Nanobody variants against a Eubacteriales thioredoxin

The target was thioredoxin from Eubacteriales: MILDILETNYDKYVINNKDLIILDFGATNCGPCKILDKTLEEIEDKNKNIIIGKVNIEHSPSIAIKYGVMSVPTIVILKENKVIQKISGLKDKEFIEKLINNS

The starting nanobody, numbered sequentially like the target, was: QVQLVQSGGGLVQAGGSLRLSCAASVRASSIVISGWYRQAPGKQRELVADIRRDGIKRYADSGKGRFTISRDNAKNTVYLQMNRLKPEDTAVYYCHALLAGDNYRFAWGQGTQVTVSS

The predicted pose of the binder on its target:
């Protein structure tokens, strides 16, 4: 189950974590975001070492602004609190898995 | 292209007031959130205040009680009333909007300098 990331829990799950983290930026009425969510759920099920968090930009725009997210869907991949990838637009499972494996 | 045109700002003495305005080139129904962020030299851009389409307002602690956000949907304009200004409020203030659409997009105004002298 993908975790919901809010300003109130951001420090706990993102700042205080040095593992590989995927931030999935989306919005409530975003068809492509829903497709990406399903893809990321499959990747999370397969990879227990990866933390995936959903950021709703309507509720938490300040988190999106922090990472320079200009539109949704966008994923931001973090490792050791550093951005290593930022990818805008809908991508398939194979594309995202390659990014994870090369990290 | 969506344009956010800011007006207001300038130099004011501590304790004074300023009103910032931000007019959007799109109808208010297309705006999910609008408001202001500010950036002082050497610092990250930070929230000042925003207002959601449903009317929910959010204020950063630094301006709570002194700043008031409001909007005029007929003019597609959002306002920030800043009272009892402090030197610490000195920054470039940026109008910001989250726009509805297939991909939801952020838009930014050009920025306006607010300088509060002691």
């Amino acid at each position: 189950m993908i975790l919901d990331i809010l300003e109130t829990n951001y420090d706990k799950y993102v700042i205080n974590n040095k593992d590989l983290i995927i931030l999935d930026f989306g919005a409530t009425n975003c068809g492509p975001c829903k497709i990406l969510d399903k893809t990321l759920e499959e990747i999370e099920d397969k990879n227990k070492n990866i933390i995936i968090g959903k950021v709703n930009i309507e509720h938490s725009p300040s988190i999106a602004i922090k990472y320079g997210v200009m539109s949704v869907p966008t994923i931001v991949i973090l490792k050791e609190n550093k951005v290593i990838q930022k990818i805008s637009g809908l991508k398939d499972k194979e594309f995202i898995e390659k990014l994870i494996n090369n990290s | 292209q969506v344009q956010l045109v800011q007006s207001g700002g300038g130099l004011v003495q501590a304790g004074g007031s300023l009103r910032l305005s931000c007019a959007a080139s799109v109808r208010a129904s297309s705006i999910v959130i609008s408001g202001w962020y500010r950036q002082a030299p050497g610092k990250q851009r930070e929230l000042v205040a925003d207002i959601r389409r449903d009317g929910i307002k959010r204020y950063a602690d630094s301006g709570k009680g002194r700043f008031t956000i409001s909007r005029d949907n007929a003019k597609n304009t959002v306002y920030l009333q800043m009272n009892r200004l402090k030197p610490e409020d000195t920054a470039v203030y940026y109008c910001h909007a989250l726009l509805a659409g297939d991909n939801y997009r952020f838009a930014w105004g050009q920025g306006t300098q607010v300088t509060v002298s002691s």

All structures and binding changes here came from computed predictions of the interface, not from measurements.

The first variant combined I33L, R58K, Y104Q and F106W. Binder I33 had touched target E58 and P61, and binder R58 had formed a salt bridge with target E7. In CDR3, Y104 and F106 had made backbone hydrogen bonds to target V72 and M70, with the F106 ring against I57, P61, A64, I65, V69 and M70. In silico, affinity fell far below that of the starting design. No reliable pose emerged, and no single replacement could be blamed.

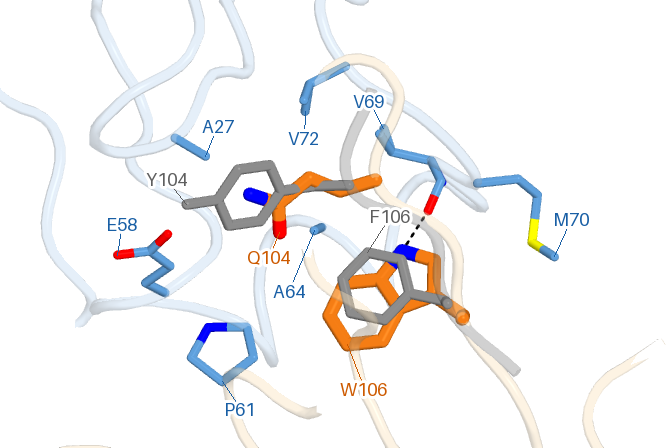
F106W and Y104Q near target E58, M70 and V72, with old side chains gray, new ones orange and target residues blue. Only one of the repeated predictions is pictured each time, with dashes for its possible hydrogen bonds; the description keeps to bonds found in a majority of the models.

The starting design next received R58H, H96F, N103F and Y104H. Besides the contacts of binder R58 and Y104, these affected H96, which lay on target I65, and N103, which bonded to the V72 backbone. Together they were predicted to help binding, and this variant became the current lead. The salt bridge disappeared, but F96 still met I65, F103 added packing on target P32 and P73, and H104 kept a hydrogen bond to target E58. Binder V32 and R52 also reached E58. Added nonpolar contact may have outweighed the lost charge pair.

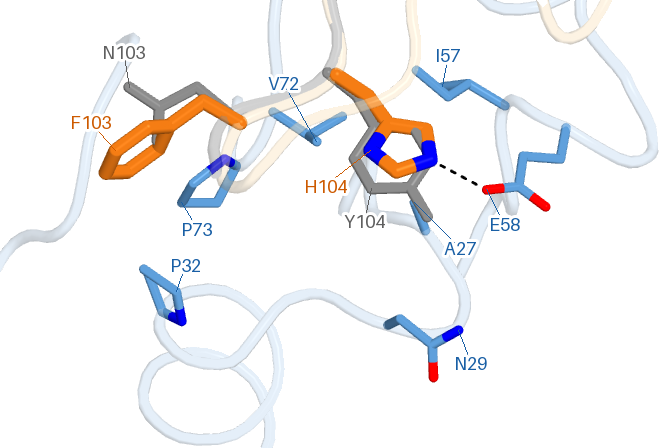
Y104H and N103F near target P32, E58, V72 and P73.

F96M replaced the CDR3 ring resting on target I65. It probably improved binding, according to the prediction, and was carried forward. M96 kept that contact, and binder framework residue Y37 gained a hydrogen bond to target S62. A flexible nonpolar chain may have fitted the helix better than a rigid ring.

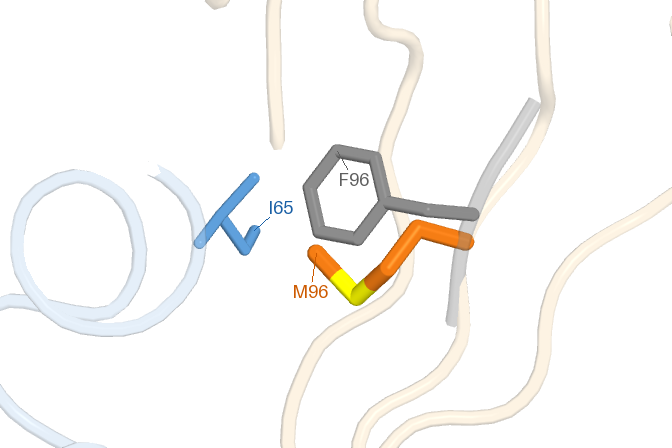
F96M beside target I65.

R52K, D102V, F103W and H104N were tried together. Binder R52 had bonded to the target E58 backbone, D102 had grazed target C30 and P32, F103 had covered P32 and P73, and H104 had bonded to E58 and V72. The computed verdict was an impaired binder. K52 and W103 made only glancing contacts, V102 made no lasting one, and N104 packed on target A27 and V72 without either hydrogen bond. These losses plausibly added up.

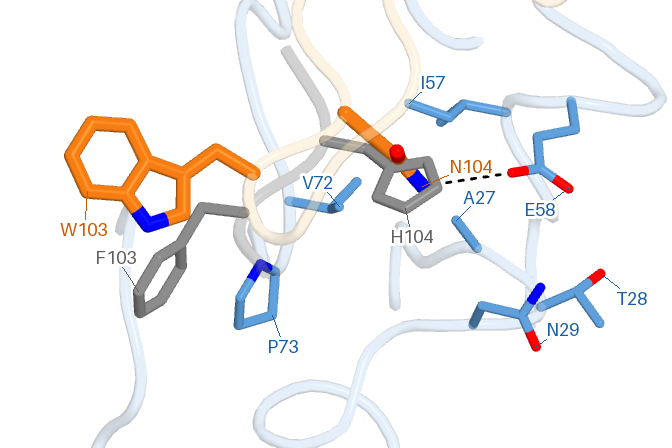
H104N and F103W near target A27, E58, V72 and P73.

I33L altered the CDR1 residue lying against target E58 and P61. Modelled affinity declined relative to the current lead. L33 touched only P61, and binder R52 and H104 lost their hydrogen bonds to E58. Isoleucine's shape seemed to support its neighbors' contacts.

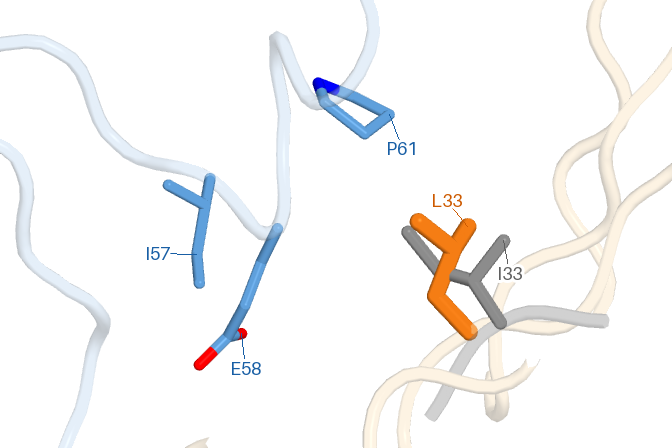
I33L near target I57, E58 and P61.

Another variant carried V32Y, I33H, F103L and F106M. Binder V32 and I33 had touched target E58, F103 the target prolines P32 and P73, and F106 the nonpolar patch around I65. The set was predicted to hinder binding severely. The pose shifted, with binder Y37 moving from target S62 and I65 to E58 and P61. L103 left the prolines for S71, and M106 kept only I57 and M70. Poorer filling of the patch may have contributed, though no replacement was isolated.

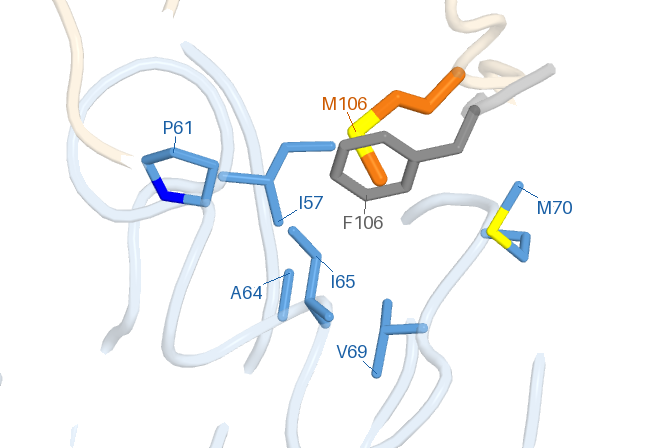
F106M near target I57, P61, I65 and M70.

I56T changed a CDR2 residue with no lasting target contact. In the model it probably made no difference to binding, and it was not kept. T56 also stayed clear of the target, which likely explained the tolerance.

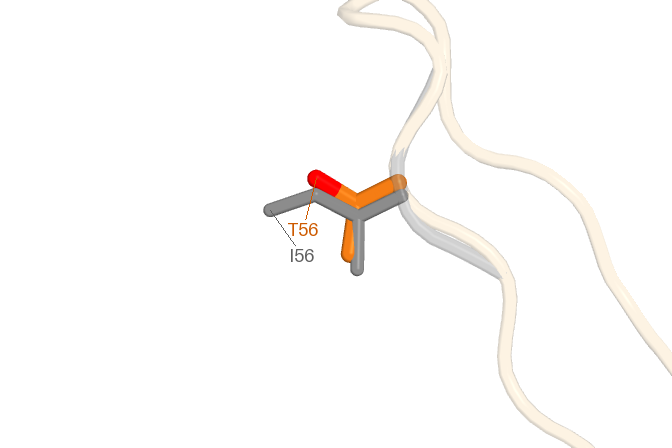
I56T, with no target residue close enough to be drawn.

L98A shortened a CDR3 side chain that had rested on target I57 and E58. The predicted result was a greatly impaired binder. The complex had no dependable pose, suggesting that leucine filled a space that a methyl group could not.

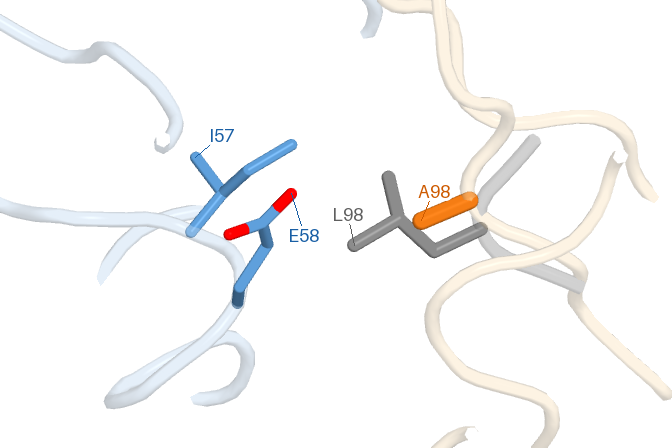
L98A beside target I57 and E58.

F106Y added a hydroxyl to the binder ring seated among target I57, P61, A64, I65 and M70. Computed affinity dropped far below the current lead's. No convincing pose was found. The patch probably had neither room nor a hydrogen-bond partner for the polar group.

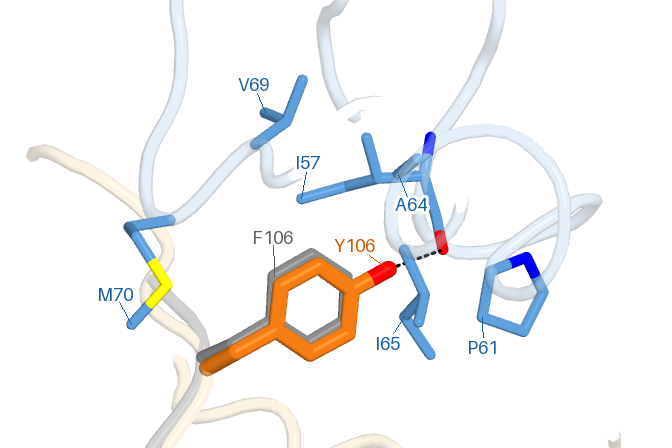
F106Y near target I57, P61, A64, I65, V69 and M70.

I33F put a ring where binder I33 had met target E58 and P61. It was expected to hinder binding. F33 kept both contacts, but binder H104 lost its hold on E58 and F106 lost target I65. As with leucine, a different shape here apparently unsettled neighboring residues.

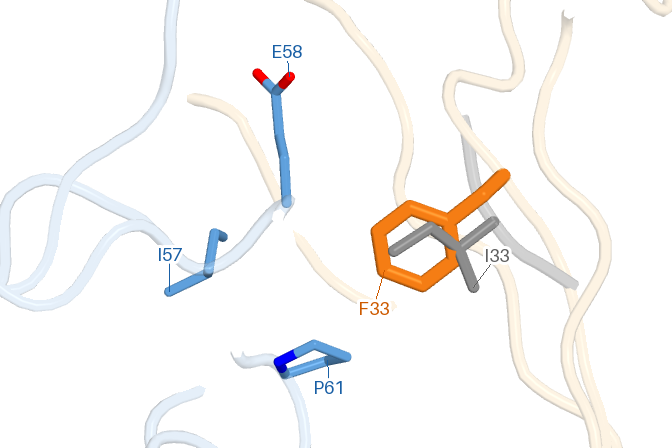
I33F near target I57, E58 and P61.

I33A, D50N, L98Y and R105I were combined. Binder I33 and L98 had both contacted target E58, D50 had brushed P61, and R105 had lain on S71. The combination probably impaired binding greatly, by the model's estimate. No trustworthy pose remained to explain this, although positions 33 and 98 had each been sensitive alone.

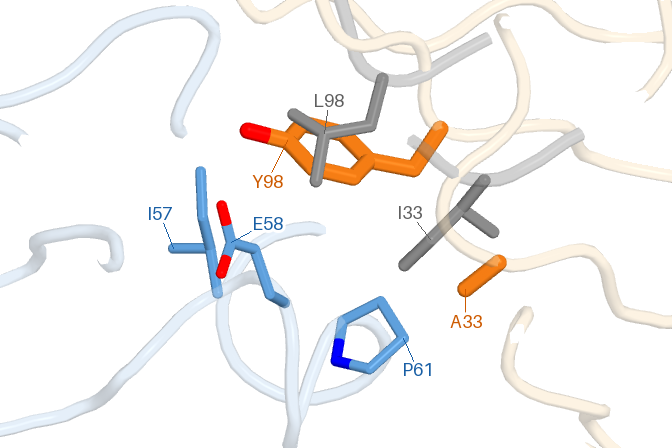
L98Y and I33A near target I57, E58 and P61.

R52S replaced the CDR2 arginine that had bonded to the target E58 backbone. The prediction was an impaired binder. S52 made no stable contact, and binder Y37 lost its bond to target S62. Serine was presumably too short to reach E58.

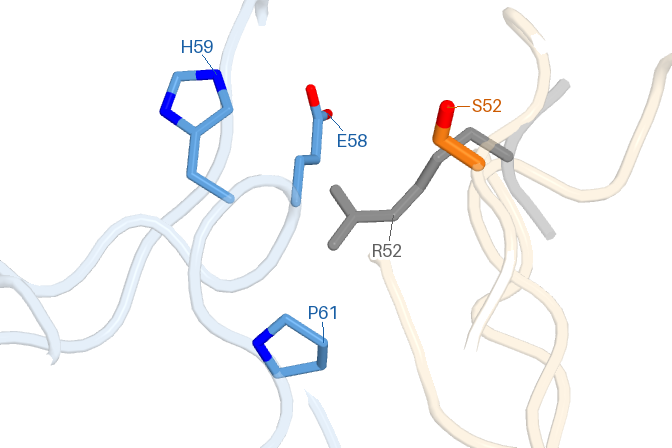
R52S near target E58, H59 and P61.

V32D introduced an acid where the binder's CDR1 valine had touched target E58. In silico, affinity was on par with the current lead, which was retained. D32 placed like charges close together, and the Y37 bond to target S62, F103 packing on target P73 and the H104 backbone bond to target V72 were lost. The contacts did not explain why this cost so little.

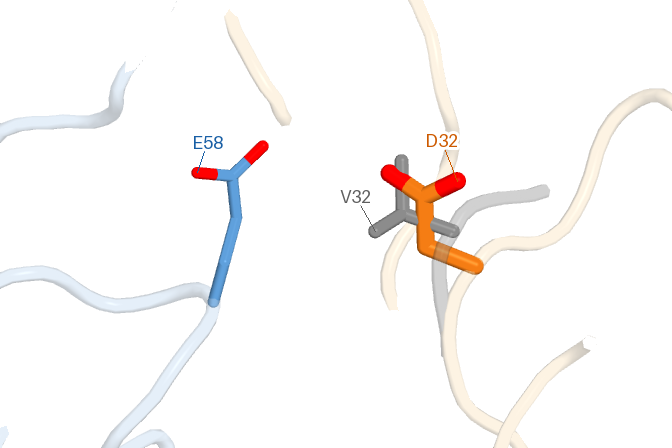
V32D beside target E58.

D50E, M96I, D102S and F106Y made up another variant. Binder D50 and D102 had only skimmed the target, while M96 and F106 had both packed on target I65. These replacements were predicted to hinder binding greatly. No credible pose resulted. F106Y had done the same alone, so little could be learned about the other three.

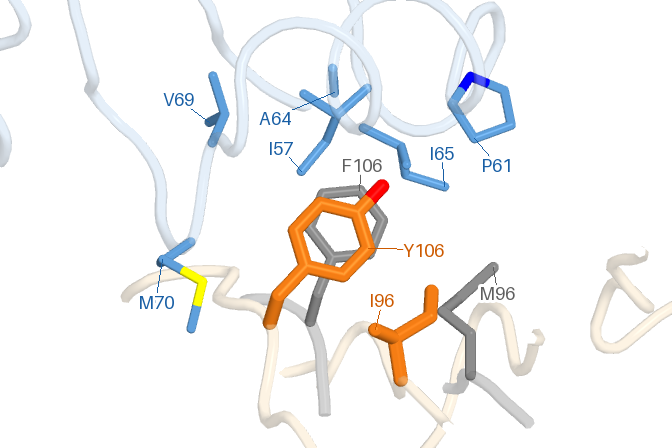
F106Y and M96I near target I57, P61, I65 and M70.

M96H restored the binder's original histidine where methionine had lain on target I65. It probably impaired binding by a large margin in the model. H96 still touched I65, but binder Y37 lost its bond to target S62 and R105 left target S71. A polar ring likely suited I65 poorly, though these contact changes hardly explained the size of the drop.

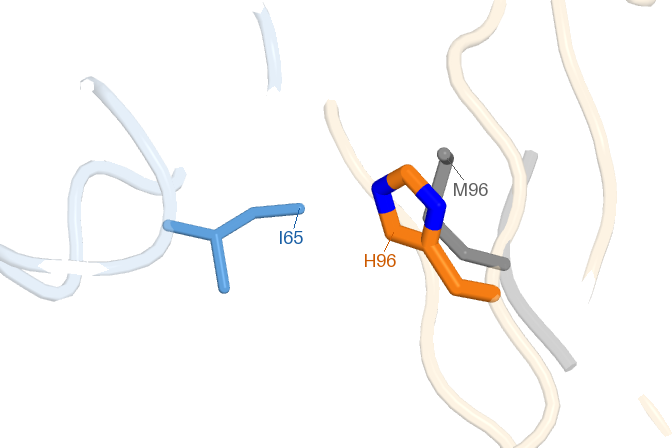
M96H beside target I65.

H104Y restored the binder's original tyrosine where histidine had touched target A27 and bonded to E58 and V72. The computed verdict was an improved binder, and it became the current lead. Y104 gave up the E58 hydrogen bond but kept the V72 backbone bond, and packed on target A27, N29, C30, E58 and V72. The larger ring's wider coverage apparently outweighed the lost bond.

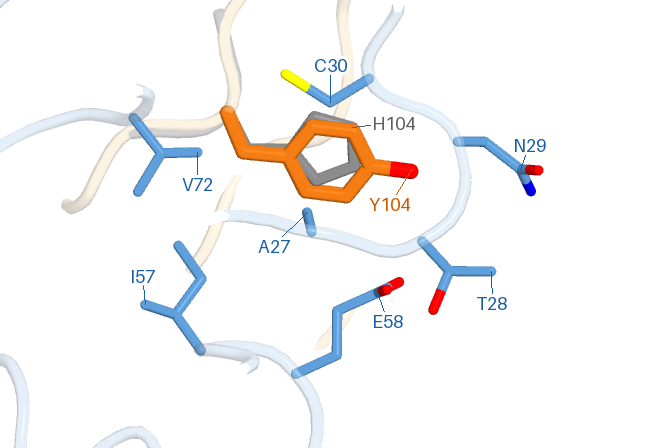
H104Y near target A27, N29, C30, E58 and V72.

That variant was the best overall. It differed from the start by R58H, H96M and N103F and was predicted to bind far better, with moderate confidence in its interface.

Its sequence was: QVQLVQSGGGLVQAGGSLRLSCAASVRASSIVISGWYRQAPGKQRELVADIRRDGIKHYADSGKGRFTISRDNAKNTVYLQMNRLKPEDTAVYYCMALLAGDFYRFAWGQGTQVTVSS

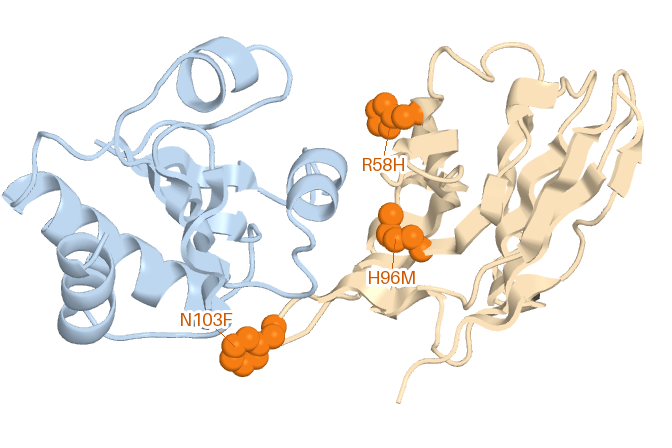
The final complex, with the target pale blue, the binder pale orange and side chains that differ from the start as orange spheres.

The predictions favored a largely nonpolar CDR3 with backbone hydrogen bonds to target M70 and V72. That meant binder F106 on the patch from target I57 to M70, L98 against I57 and E58, methionine over phenylalanine or histidine at 96, and tyrosine over histidine at 104. Binder F103 covered target P32 and P73, though its benefit was never isolated. Outside CDR3, the model favored I33 and the long R52 beside target E58, while the unvaried framework residues Y37 and W108 packed on target I65.

Binder positions 32 and 56 each tolerated a polar replacement, and the best design did without the salt bridge to target E7. The predictions argued against a hydroxyl at binder position 106, a polar ring at 96, short side chains at 52 or 98, and reshaping I33.